# Mutating an antibody Fv against the S4 domain of tyrosine–tRNA ligase

The target is the S4 RNA-binding domain of tyrosine–tRNA ligase from Leifsonia xyli subsp. xyli.

Target sequence: VAIAQALVDTGLTKSLSEARRAVAQGGVSANNATVQDADAPVGDALLPGGMLVLRRGKKTLAGVFV

Starting Fv, numbered sequentially along each chain: VH: EVKLVESGGGLVKPGGSLKLSCAASGFSYDDDGQSWVRQTPEKRLEWVATIYIEFDQLYSLDSVKGRFTFFRDNARNTLYLQMSSLRSEDTAMYFCSRLDDEGEAQYWGQGTLVTVSS VL: DVLMTQTPLSLPVGLGDQASISCRSSQSLSFSKVDNFLEWYLQKPGQSPKLLIYKASNRFSGVPDRFSGSGSGTDFTLKISRVEAEDLGVYYCFQALKIPLTFGGGTKLEIK

Predicted starting complex, target first:
């Protein structure tokens, strides 16, 4: 599952186009690291226990479990 | 139907302040972005800022950082642009817009004129 | 910053003629190898800008099919197959990818 799709699935963005744009503009982080590639798989950044924490902007978080 | 109306423009001296309003009606509460775009007397369009209030996310021109601040009054369904330390190059017609779900500027107001002159 | 260069600056046309407007960006507007974040706007006299084309080639809702956009990367074109009086005004391209977002300088479409 790509990060762009995870952003849509969690409701942090409303479309894949918005997800790609948000990533391109530096507005998304995964586990406190700015996402550089919207097509990167979520598995590349998992915490122990198989969780990824996505953040849009300063305060909006969503968890993804694999 | 979404409708946007800007207000608060006027004539102000350099170094002065103005507060612009972008009042919205006819929309559901959501987290779509809002933008400000200005048009100079030479008819050049210049993007000023894009704001996603619900995400506390702001992108803006470097030249307005520290001088322009943005905030929303949900009860009045209005986005405000507080301008300070105004310069002559800030003279423009200021448009607000609202982005749709795809991030495209679907709705525009008719603009409010800001003139910064001695 | 991404520089957006439009040509021509002024385009006189007859009603019913075909019109073509070019926009070139100083950096690629392609992201994820799929999307080109280039938009076209029309501003009629006394009005705000109105979106015509997004992602280089997609007509926005309500835009007549005589408008078409094409191109990718750094080189983009807007075509109007049969110009009508309501099409007159200034056309702007806009890149919606890299901060600060930037407009081209505009092309005025006017009657010969």
């Amino acid at each position: 599952v790509a990060i762009a799709q995870a952003l849509v699935d969690t409701g942090l963005t409303k479309s894949l186009s918005e997800a790609r744009r948000a990533v391109a503009q530096g507005g998304v982080s995964a586990n406190n690291a700015t996402v550089q590639d919207a097509d990167a798989p979520v598995g590349d950044a998992l915490l122990p226990g198989g969780m990824l924490v996505l953040r849009r902007g300063k305060k909006t978080l969503a968890g993804v479990f694999v | 139907e979404v409708k946007l109306v800007e207000s608060g423009g006027g004539l102000v001296k350099p170094g002065g302040s103005l507060k612009l309003s972008c009042a919205a009606s006819g929309f559901s509460y959501d987290d779509d972005g809002q933008s400000w775009v200005r048009q100079t007397p030479e008819k050049r369009l210049e993007w000023v800022a894009t704001i996603y209030i619900e995400f506390d996310q702001l992108y803006s021109l470097d030249s307005v950082k520290g001088r322009f601040t943005f905030f929303r009054d949900n009860a009045r369904n209005t986005l405000y642009l507080q301008m300070s330390s105004l310069r002559s190059e800030d003279t423009a017609m200021y448009f607000c817009s609202r982005l749709d779900d795809e991030g495209e500027a679907q709705y525009w107001g008719q603009g409010t004129l800001v003139t910064v002159s001695s | 910053d991404v520089l957006m260069t439009q040509t021509p600056l002024s385009l006189p046309v007859g009603l019913g003629d075909q019109a073509s407007i070019s926009c070139r960006s100083s950096q690629s507007l392609s992201f994820s190898k799929v999307d080109n974040f280039l938009e076209w706007y029309l501003q009629k006299p006394g009005q705000s800008p109105k979106l015509l084309i997004y992602k280089a080639s997609n007509r926005f809702s309500g835009v007549p099919d005589r408008f078409s956009g094409s191109g990718s990367g750094t080189d983009f074109t807007l075509k109007i197959s049969r110009v009508e009086a309501e099409d007159l005004g200034v056309y702007y391209c806009f890149q919606a990818l890299k901060i600060p977002l930037t407009f081209g300088g505009g092309t005025k479409l006017e009657i010969k």

Every structure and binding outcome here comes from computation rather than experiment.

## Round 1: heavy-chain D31N+E54D, light-chain F37S

Do you think these mutations push predicted affinity up or down from the starting design?

Down, sharply. Originally, heavy-chain Asp31 forms a salt bridge with target Lys14, heavy-chain Glu54 grazes target Thr60, and light-chain Phe37 rests against target Arg21. The variant has no reliable pose. Serine cannot cover an arginine as a ring can, which may contribute.

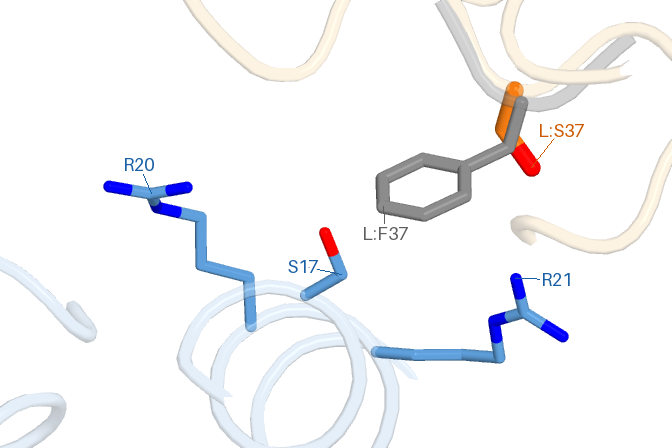
Light-chain F37S overlaid on the earlier pose near target Ser17, Arg20 and Arg21, with the old side chain gray, the new one orange and target residues blue. Only one of the repeated predictions is pictured each time, with dashes for its possible hydrogen bonds; some don't hold up in repeat predictions, and the text doesn't count them.

## Round 2: heavy-chain D30Y+Y52H

What is the expected affinity change for the D30Y+Y52H variant?

A large decrease, with no dependable placement. Heavy-chain Asp30 only brushes target Lys14, as heavy-chain Tyr52 does target Glu18 and Arg56, so the contacts do not explain the drop.

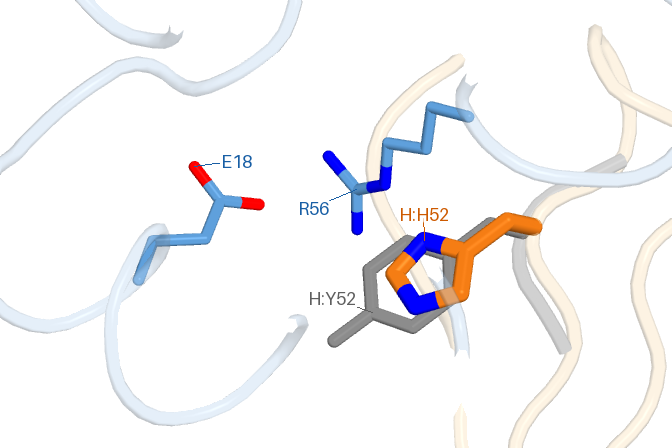
Heavy-chain Y52H overlaid near target Glu18 and Arg56.

## Round 3: heavy-chain E102R, light-chain L97I

Does predicted binding survive this pair intact?

No, it weakens greatly, and the pose becomes uncertain. Heavy-chain Glu102 hydrogen-bonds to target Ser15, while light-chain Leu97 meets target Ala24 and bonds through its backbone to Gln25. Arginine may be unwelcome on this lysine- and arginine-rich surface, and isoleucine's earlier branching may fit poorly.

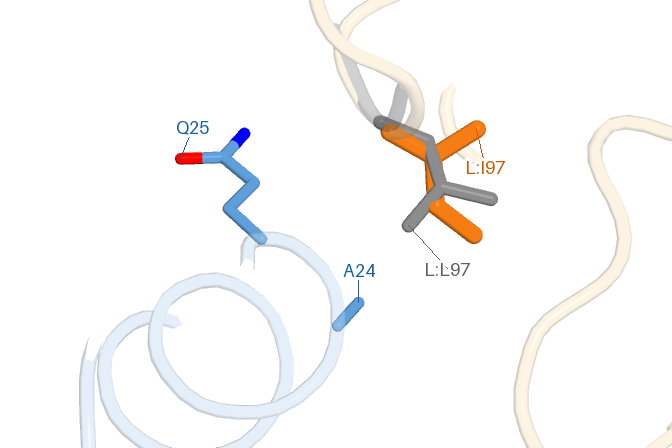
Light-chain L97I overlaid near target Ala24 and Gln25.

## Round 4: heavy-chain F55M+E102D, light-chain F31G

In your opinion, does this trio raise or lower predicted affinity?

Neither, it seems. Heavy-chain Met55 keeps target Thr60 and reaches Leu12, but loses phenylalanine's Arg56 contact and backbone bond to Lys58. Heavy-chain Asp102 preserves the charge and the bond to target Ser15.

Light-chain Gly31 gives up packing against target Arg20, Val23 and Ala24, though light-chain Ser32 and Phe37 gain Arg20 contacts, perhaps compensating. Heavy-chain Asp31 loses its salt bridge.

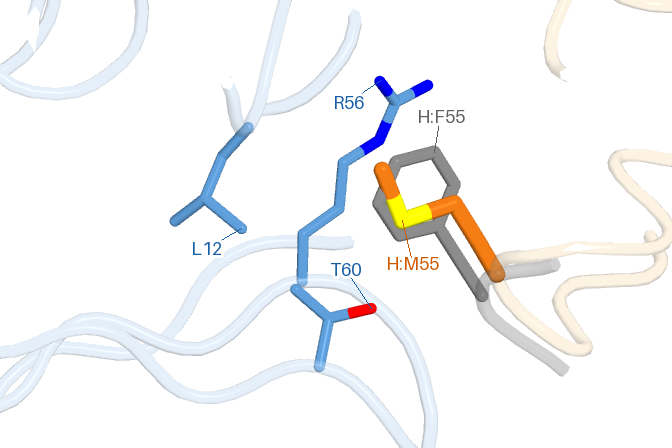
Heavy-chain F55M with target Leu12, Arg56 and Thr60.

## Round 5: heavy-chain D31E+Y52H+Y59M

What affinity change is expected for D31E+Y52H+Y59M?

A steep decrease, leaving no trustworthy pose. The mutations lengthen heavy-chain Asp31, which pairs with target Lys14, and remove the heavy-chain Tyr59 ring from target Gln25. Y52H recurs from round 2, making it a suspect without isolating it.

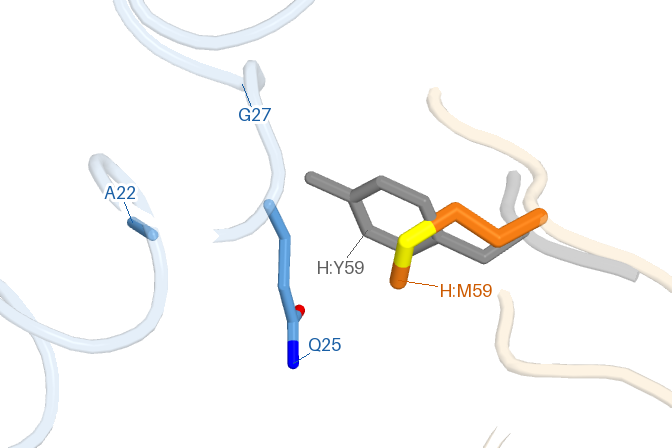
Heavy-chain Y59M overlaid near target Ala22, Gln25 and Gly27.

## Round 6: heavy-chain E102Q, light-chain F37Y+I99L

Does modelled binding come through these substitutions intact?

No, it weakens, and placement is doubtful. Heavy-chain Glu102, by target Ser15, loses its charge. Light-chain Phe37, on target Arg21, gains a hydroxyl, and light-chain Ile99, on target Gln25, changes shape. Any of these conservative changes could be responsible.

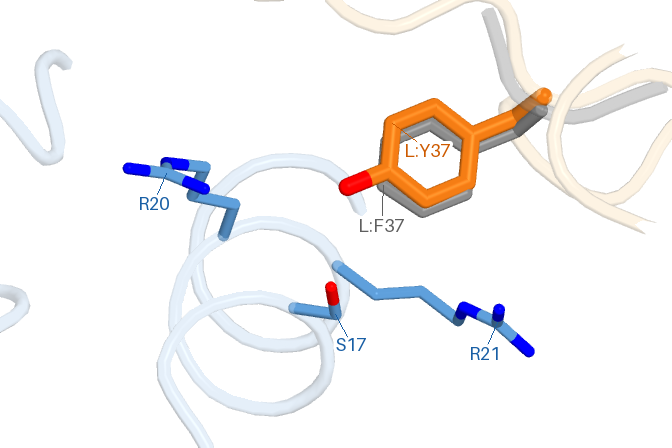
Light-chain F37Y overlaid near target Ser17, Arg20 and Arg21.

## Round 7: heavy-chain D30P, light-chain I99H

Would you say this pair moves predicted affinity up or down?

Apparently neither. Heavy-chain Pro30 gives up only a glancing contact, and light-chain His99 lies against target Gln25 as isoleucine does. Light-chain Glu39 gains a salt bridge to target Arg21. That may offset losing the heavy-chain Asp31 bridge and the light-chain Leu97 backbone bond.

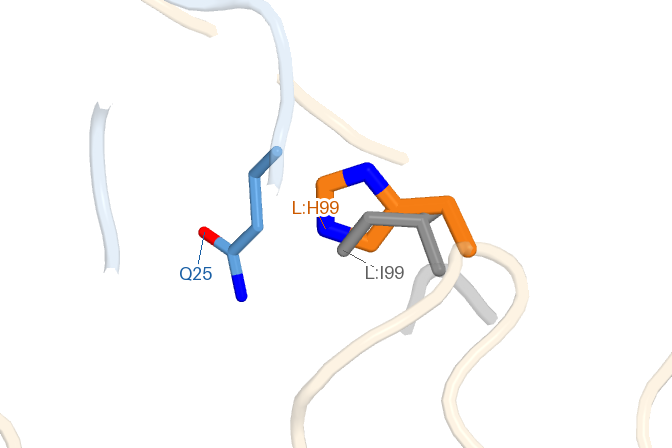
Light-chain I99H with target Gln25.

## Round 8: heavy-chain Q57E+A105L

What is the expected affinity change for Q57E+A105L?

None to speak of. Heavy-chain Gln57 hydrogen-bonds to target Arg56 and the Gly27 backbone. Glutamate makes a salt bridge with Arg56 but cannot donate a hydrogen bond to the backbone, plausibly an even trade. Heavy-chain residue 105 has no lasting contact either way.

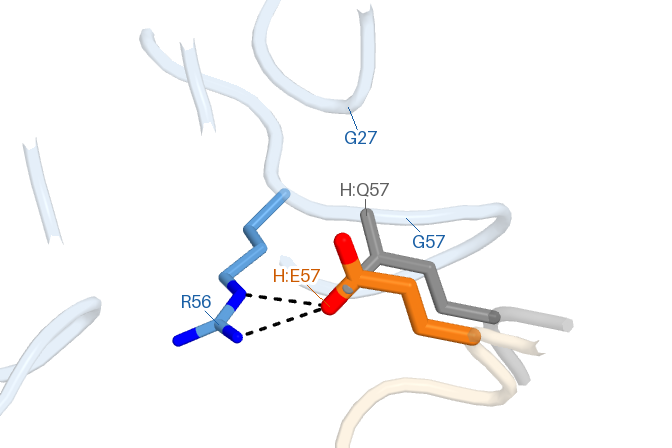
Heavy-chain Q57E with target Gly27, Arg56 and Gly57.

## Round 9: heavy-chain Y52L+F55D, light-chain S32G

Is predicted binding preserved with these three mutations?

No, it falls heavily, without a credible pose. Heavy-chain Tyr52 is replaced again, and light-chain Ser32 loses its side chain beside target Arg20. Heavy-chain Asp55 probably cannot supply the nonpolar surface that phenylalanine or methionine lays against target Thr60.

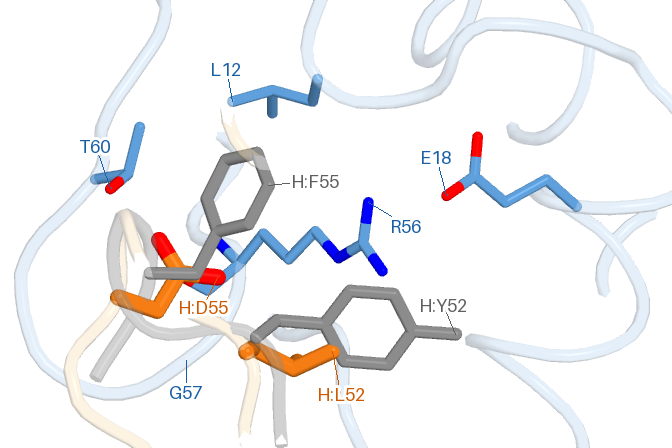
Heavy-chain F55D and Y52L overlaid near target Leu12, Glu18, Arg56 and Thr60.

## Round 10: heavy-chain E102W+G103D, light-chain L97N

Which way do you think this combination shifts predicted affinity?

Far down, and no clear pose emerges. Heavy-chain Gly103 bonds through its backbone to target Arg21, so bulk here and at neighboring Glu102 may crowd the loop. Light-chain Asn97 also puts a polar group where leucine meets the nonpolar target Ala24.

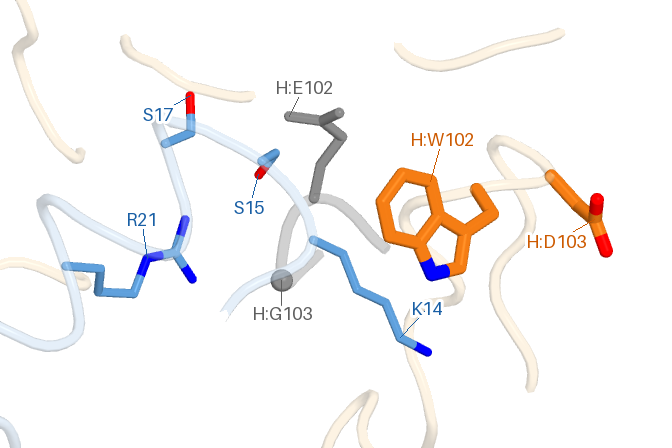
Heavy-chain E102W and G103D overlaid near target Lys14, Ser15, Ser17 and Arg21.

## Round 11: heavy-chain D56W+Y59S+E104W

What should happen to computed affinity with D56W+Y59S+E104W?

It drops sharply, and the pose is unreliable. Tryptophans replace heavy-chain Asp56, against target Lys58, and heavy-chain Glu104, paired with target Arg21. Their bulk may be hard to accommodate, while heavy-chain Ser59 may be too short to reach target Gln25.

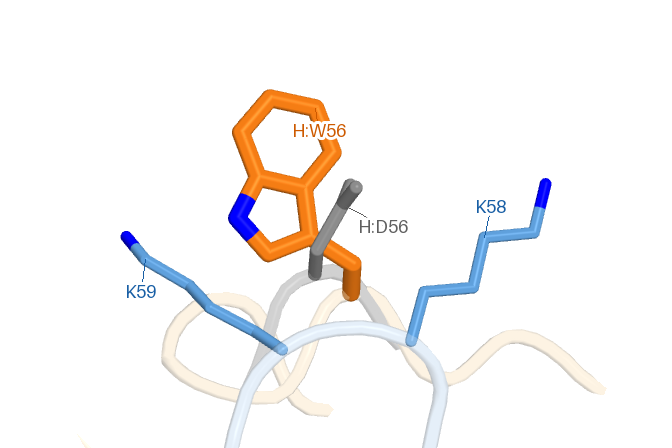
Heavy-chain D56W with target Lys58 and Lys59.

## Round 12: heavy-chain Y59Q+D101N, light-chain F31D

Does predicted binding withstand this trio?

Yes, essentially intact. Heavy-chain Gln59 adds hydrogen bonds to target Gln25. Heavy-chain Asn101 trades the salt bridge with target Lys14 for a hydrogen bond, and its backbone bonds to target Ser15. Light-chain Asp31 leaves target Val23 and Ala24 but forms a salt bridge with Arg20. These polar contacts seem to substitute adequately, although heavy-chain Gln57 loses its bond to target Gly27.

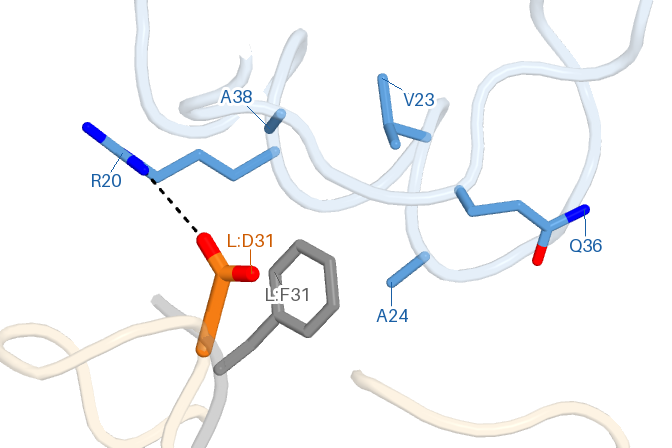
Light-chain F31D with target Arg20, Val23 and Ala24.

## Round 13: heavy-chain Y29F, light-chain K33N

What is your view: does this pair send predicted affinity up or down?

Up, and the variant replaces the starting design as the current lead. Neither position steadily touches the target before or after, so the effect is presumably indirect, perhaps through loop shape or reduced positive charge.

Light-chain Phe31 now reaches target Ala38, and light-chain Ser32 hydrogen-bonds to target Asp39. The backbone bond to target Arg21 passes from heavy-chain Gly103 to Glu102. Heavy-chain Asp31 loses its salt bridge, which therefore looks dispensable.

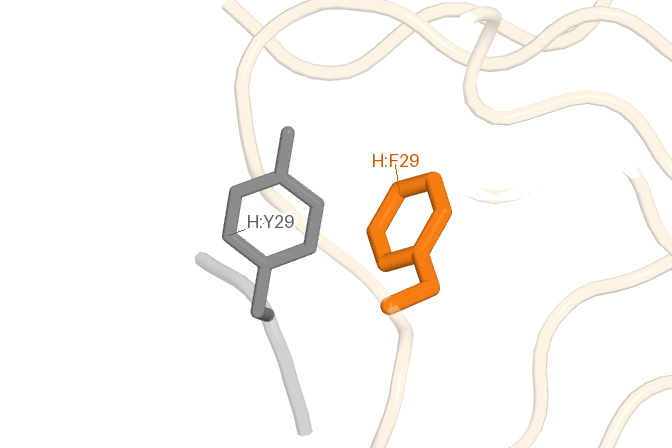
Heavy-chain Y29F, with the old binder overlaid on the new pose and no target residue close enough to draw.

## Round 14: heavy-chain E104G, light-chain F31V+A96S

What affinity change is expected when these join the current lead?

An increase, so all three carry forward. Heavy-chain Gly104 gives up the salt bridge to target Arg21. Light-chain Val31 keeps target Arg20 but loses Ala24 and Ala38, and light-chain Ser96 retains the backbone bond to target Gln25. These contacts do not explain the gain. Smaller side chains may let the loops settle better, but no mutation can be credited individually.

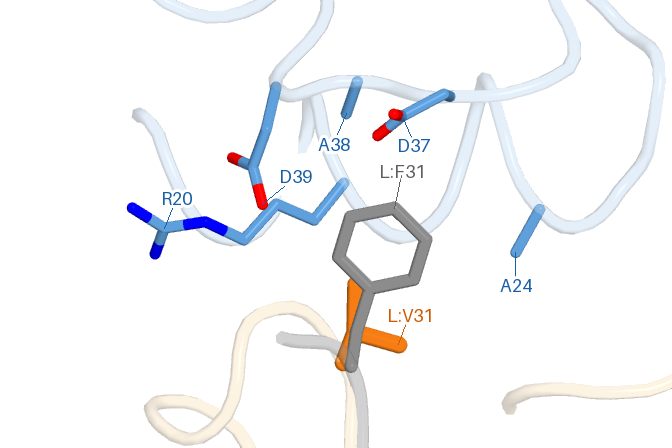
Light-chain F31V with target Arg20, Ala24 and Ala38.

## Round 15: heavy-chain E54L+D56N

Does the current lead's predicted binding survive E54L+D56N intact?

Yes, about unchanged. Heavy-chain residue 54 just skims target Thr60 either way. Heavy-chain Asp56 lies against target Lys58 and Lys59, whereas neutral asparagine only brushes Lys58. In possible compensation, heavy-chain Asp31 regains its salt bridge and light-chain Ser96 hydrogen-bonds to target Arg21.

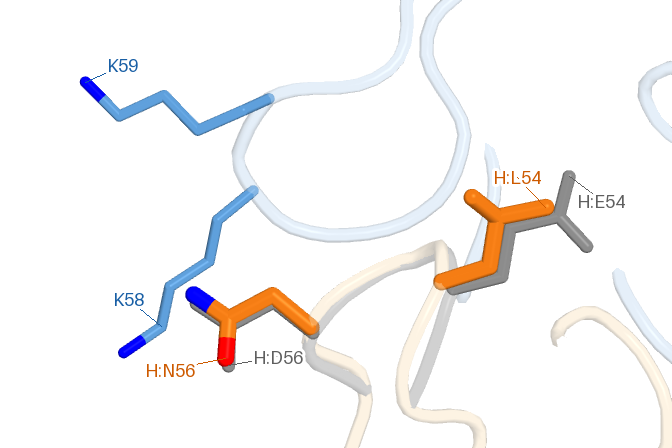
Heavy-chain D56N and E54L with target Lys58 and Lys59.

## Round 16: heavy-chain E54Y+F55N+Q57Y

Do you think E54Y+F55N+Q57Y lifts or lowers predicted affinity?

It lowers it. Heavy-chain Phe55 nestles against target Leu12, Arg56 and Thr60 and makes a backbone bond to Lys58, while asparagine offers only a hydrogen bond to Thr60. Heavy-chain Tyr57 touches target Gly27 and Gly57 but loses both of glutamine's hydrogen bonds. Heavy-chain residue 54 stays marginal, so the losses at 55 and 57 are the likelier causes.

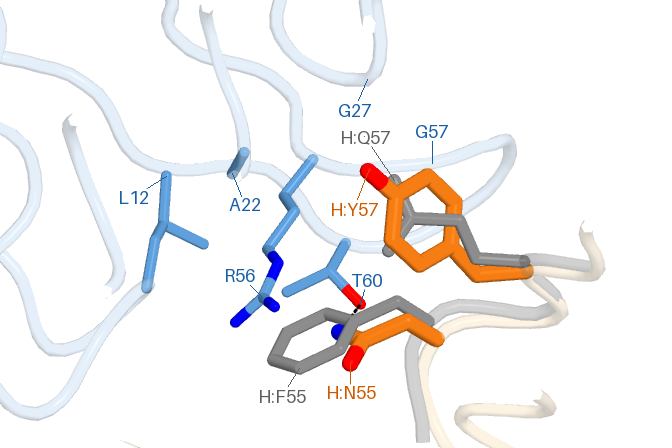
Heavy-chain F55N and Q57Y with target Leu12, Gly27, Arg56 and Thr60.

## Round 17: light-chain F37V+L97S

What is the expected affinity change for F37V+L97S?

A large decrease, with no convincing pose. In the current lead, light-chain Phe37 covers target Ser17 and Arg21, and light-chain Leu97 covers target Arg21 and Ala24. Shrinking both probably strips away the nonpolar support for this helix.

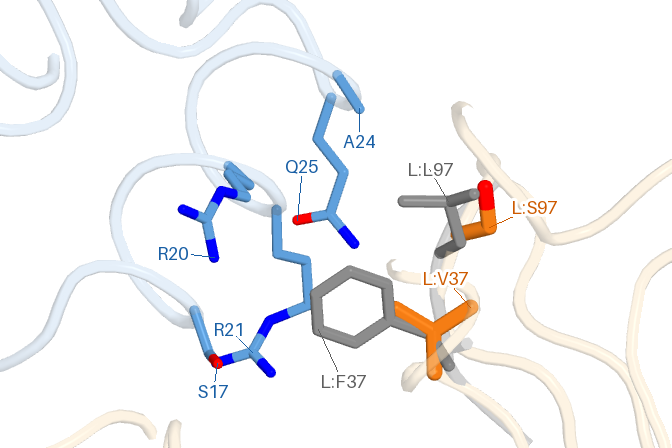
Light-chain L97S and F37V overlaid near target Ser17, Arg21 and Ala24.

## Round 18: heavy-chain D32Y+Q57E

Does modelled binding hold up under D32Y+Q57E?

Yes, with no real change. Heavy-chain Tyr32 forfeits the salt bridge to target Lys14, while heavy-chain Glu57 again trades its bond to target Gly27 for a bridge to Arg56. Heavy-chain Tyr52 gains contact with target Arg21, but heavy-chain Asp101 nears the like-charged target Glu18. The changes appear to cancel.

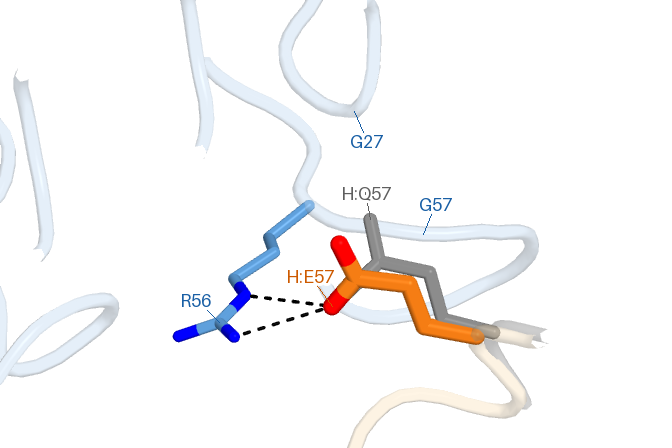
Heavy-chain Q57E with target Gly27, Arg56 and Gly57.

## What the predictions favor

The best design comes from round 14 and carries heavy-chain Y29F+E104G and light-chain K33N+F31V+A96S. Its predicted binding is far better than the start's, with moderate confidence in the interface.

Final sequences: VH: EVKLVESGGGLVKPGGSLKLSCAASGFSFDDDGQSWVRQTPEKRLEWVATIYIEFDQLYSLDSVKGRFTFFRDNARNTLYLQMSSLRSEDTAMYFCSRLDDEGGAQYWGQGTLVTVSS VL: DVLMTQTPLSLPVGLGDQASISCRSSQSLSVSNVDNFLEWYLQKPGQSPKLLIYKASNRFSGVPDRFSGSGSGTDFTLKISRVEAEDLGVYYCFQSLKIPLTFGGGTKLEIK

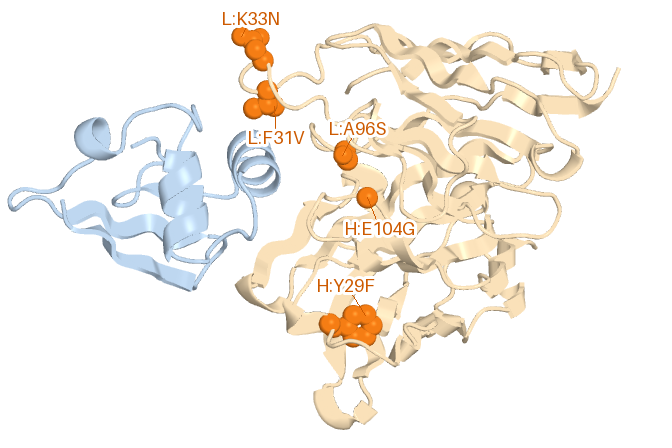
The final complex, with the target pale blue, the binder pale orange and mutated side chains as orange spheres.

Along the target helix from Ser17 to Gln25, the predictions favor nonpolar cover from light-chain Phe37 and Leu97. Light-chain Asp35 pairs with target Arg20, and the backbones of light-chain residues 96 and 97 bond to target Gln25. Light-chain position 31 accepts varied side chains.

At target Leu12, Arg56 and Thr60, they favor a sizable hydrophobic residue at heavy-chain 55, with glutamine or glutamate at 57 to engage Arg56. Near target Lys14 and Ser15, they favor aspartate or asparagine at heavy-chain 101 and an acid at 102, though individual salt bridges to Lys14 and Arg21 appear expendable.

They argue against small polar residues at heavy-chain 55, tryptophans at the basic patches, and replacing heavy-chain Tyr52 or light-chain Phe37 or Leu97. These cautions remain inferences, since every mutation is tested alongside others.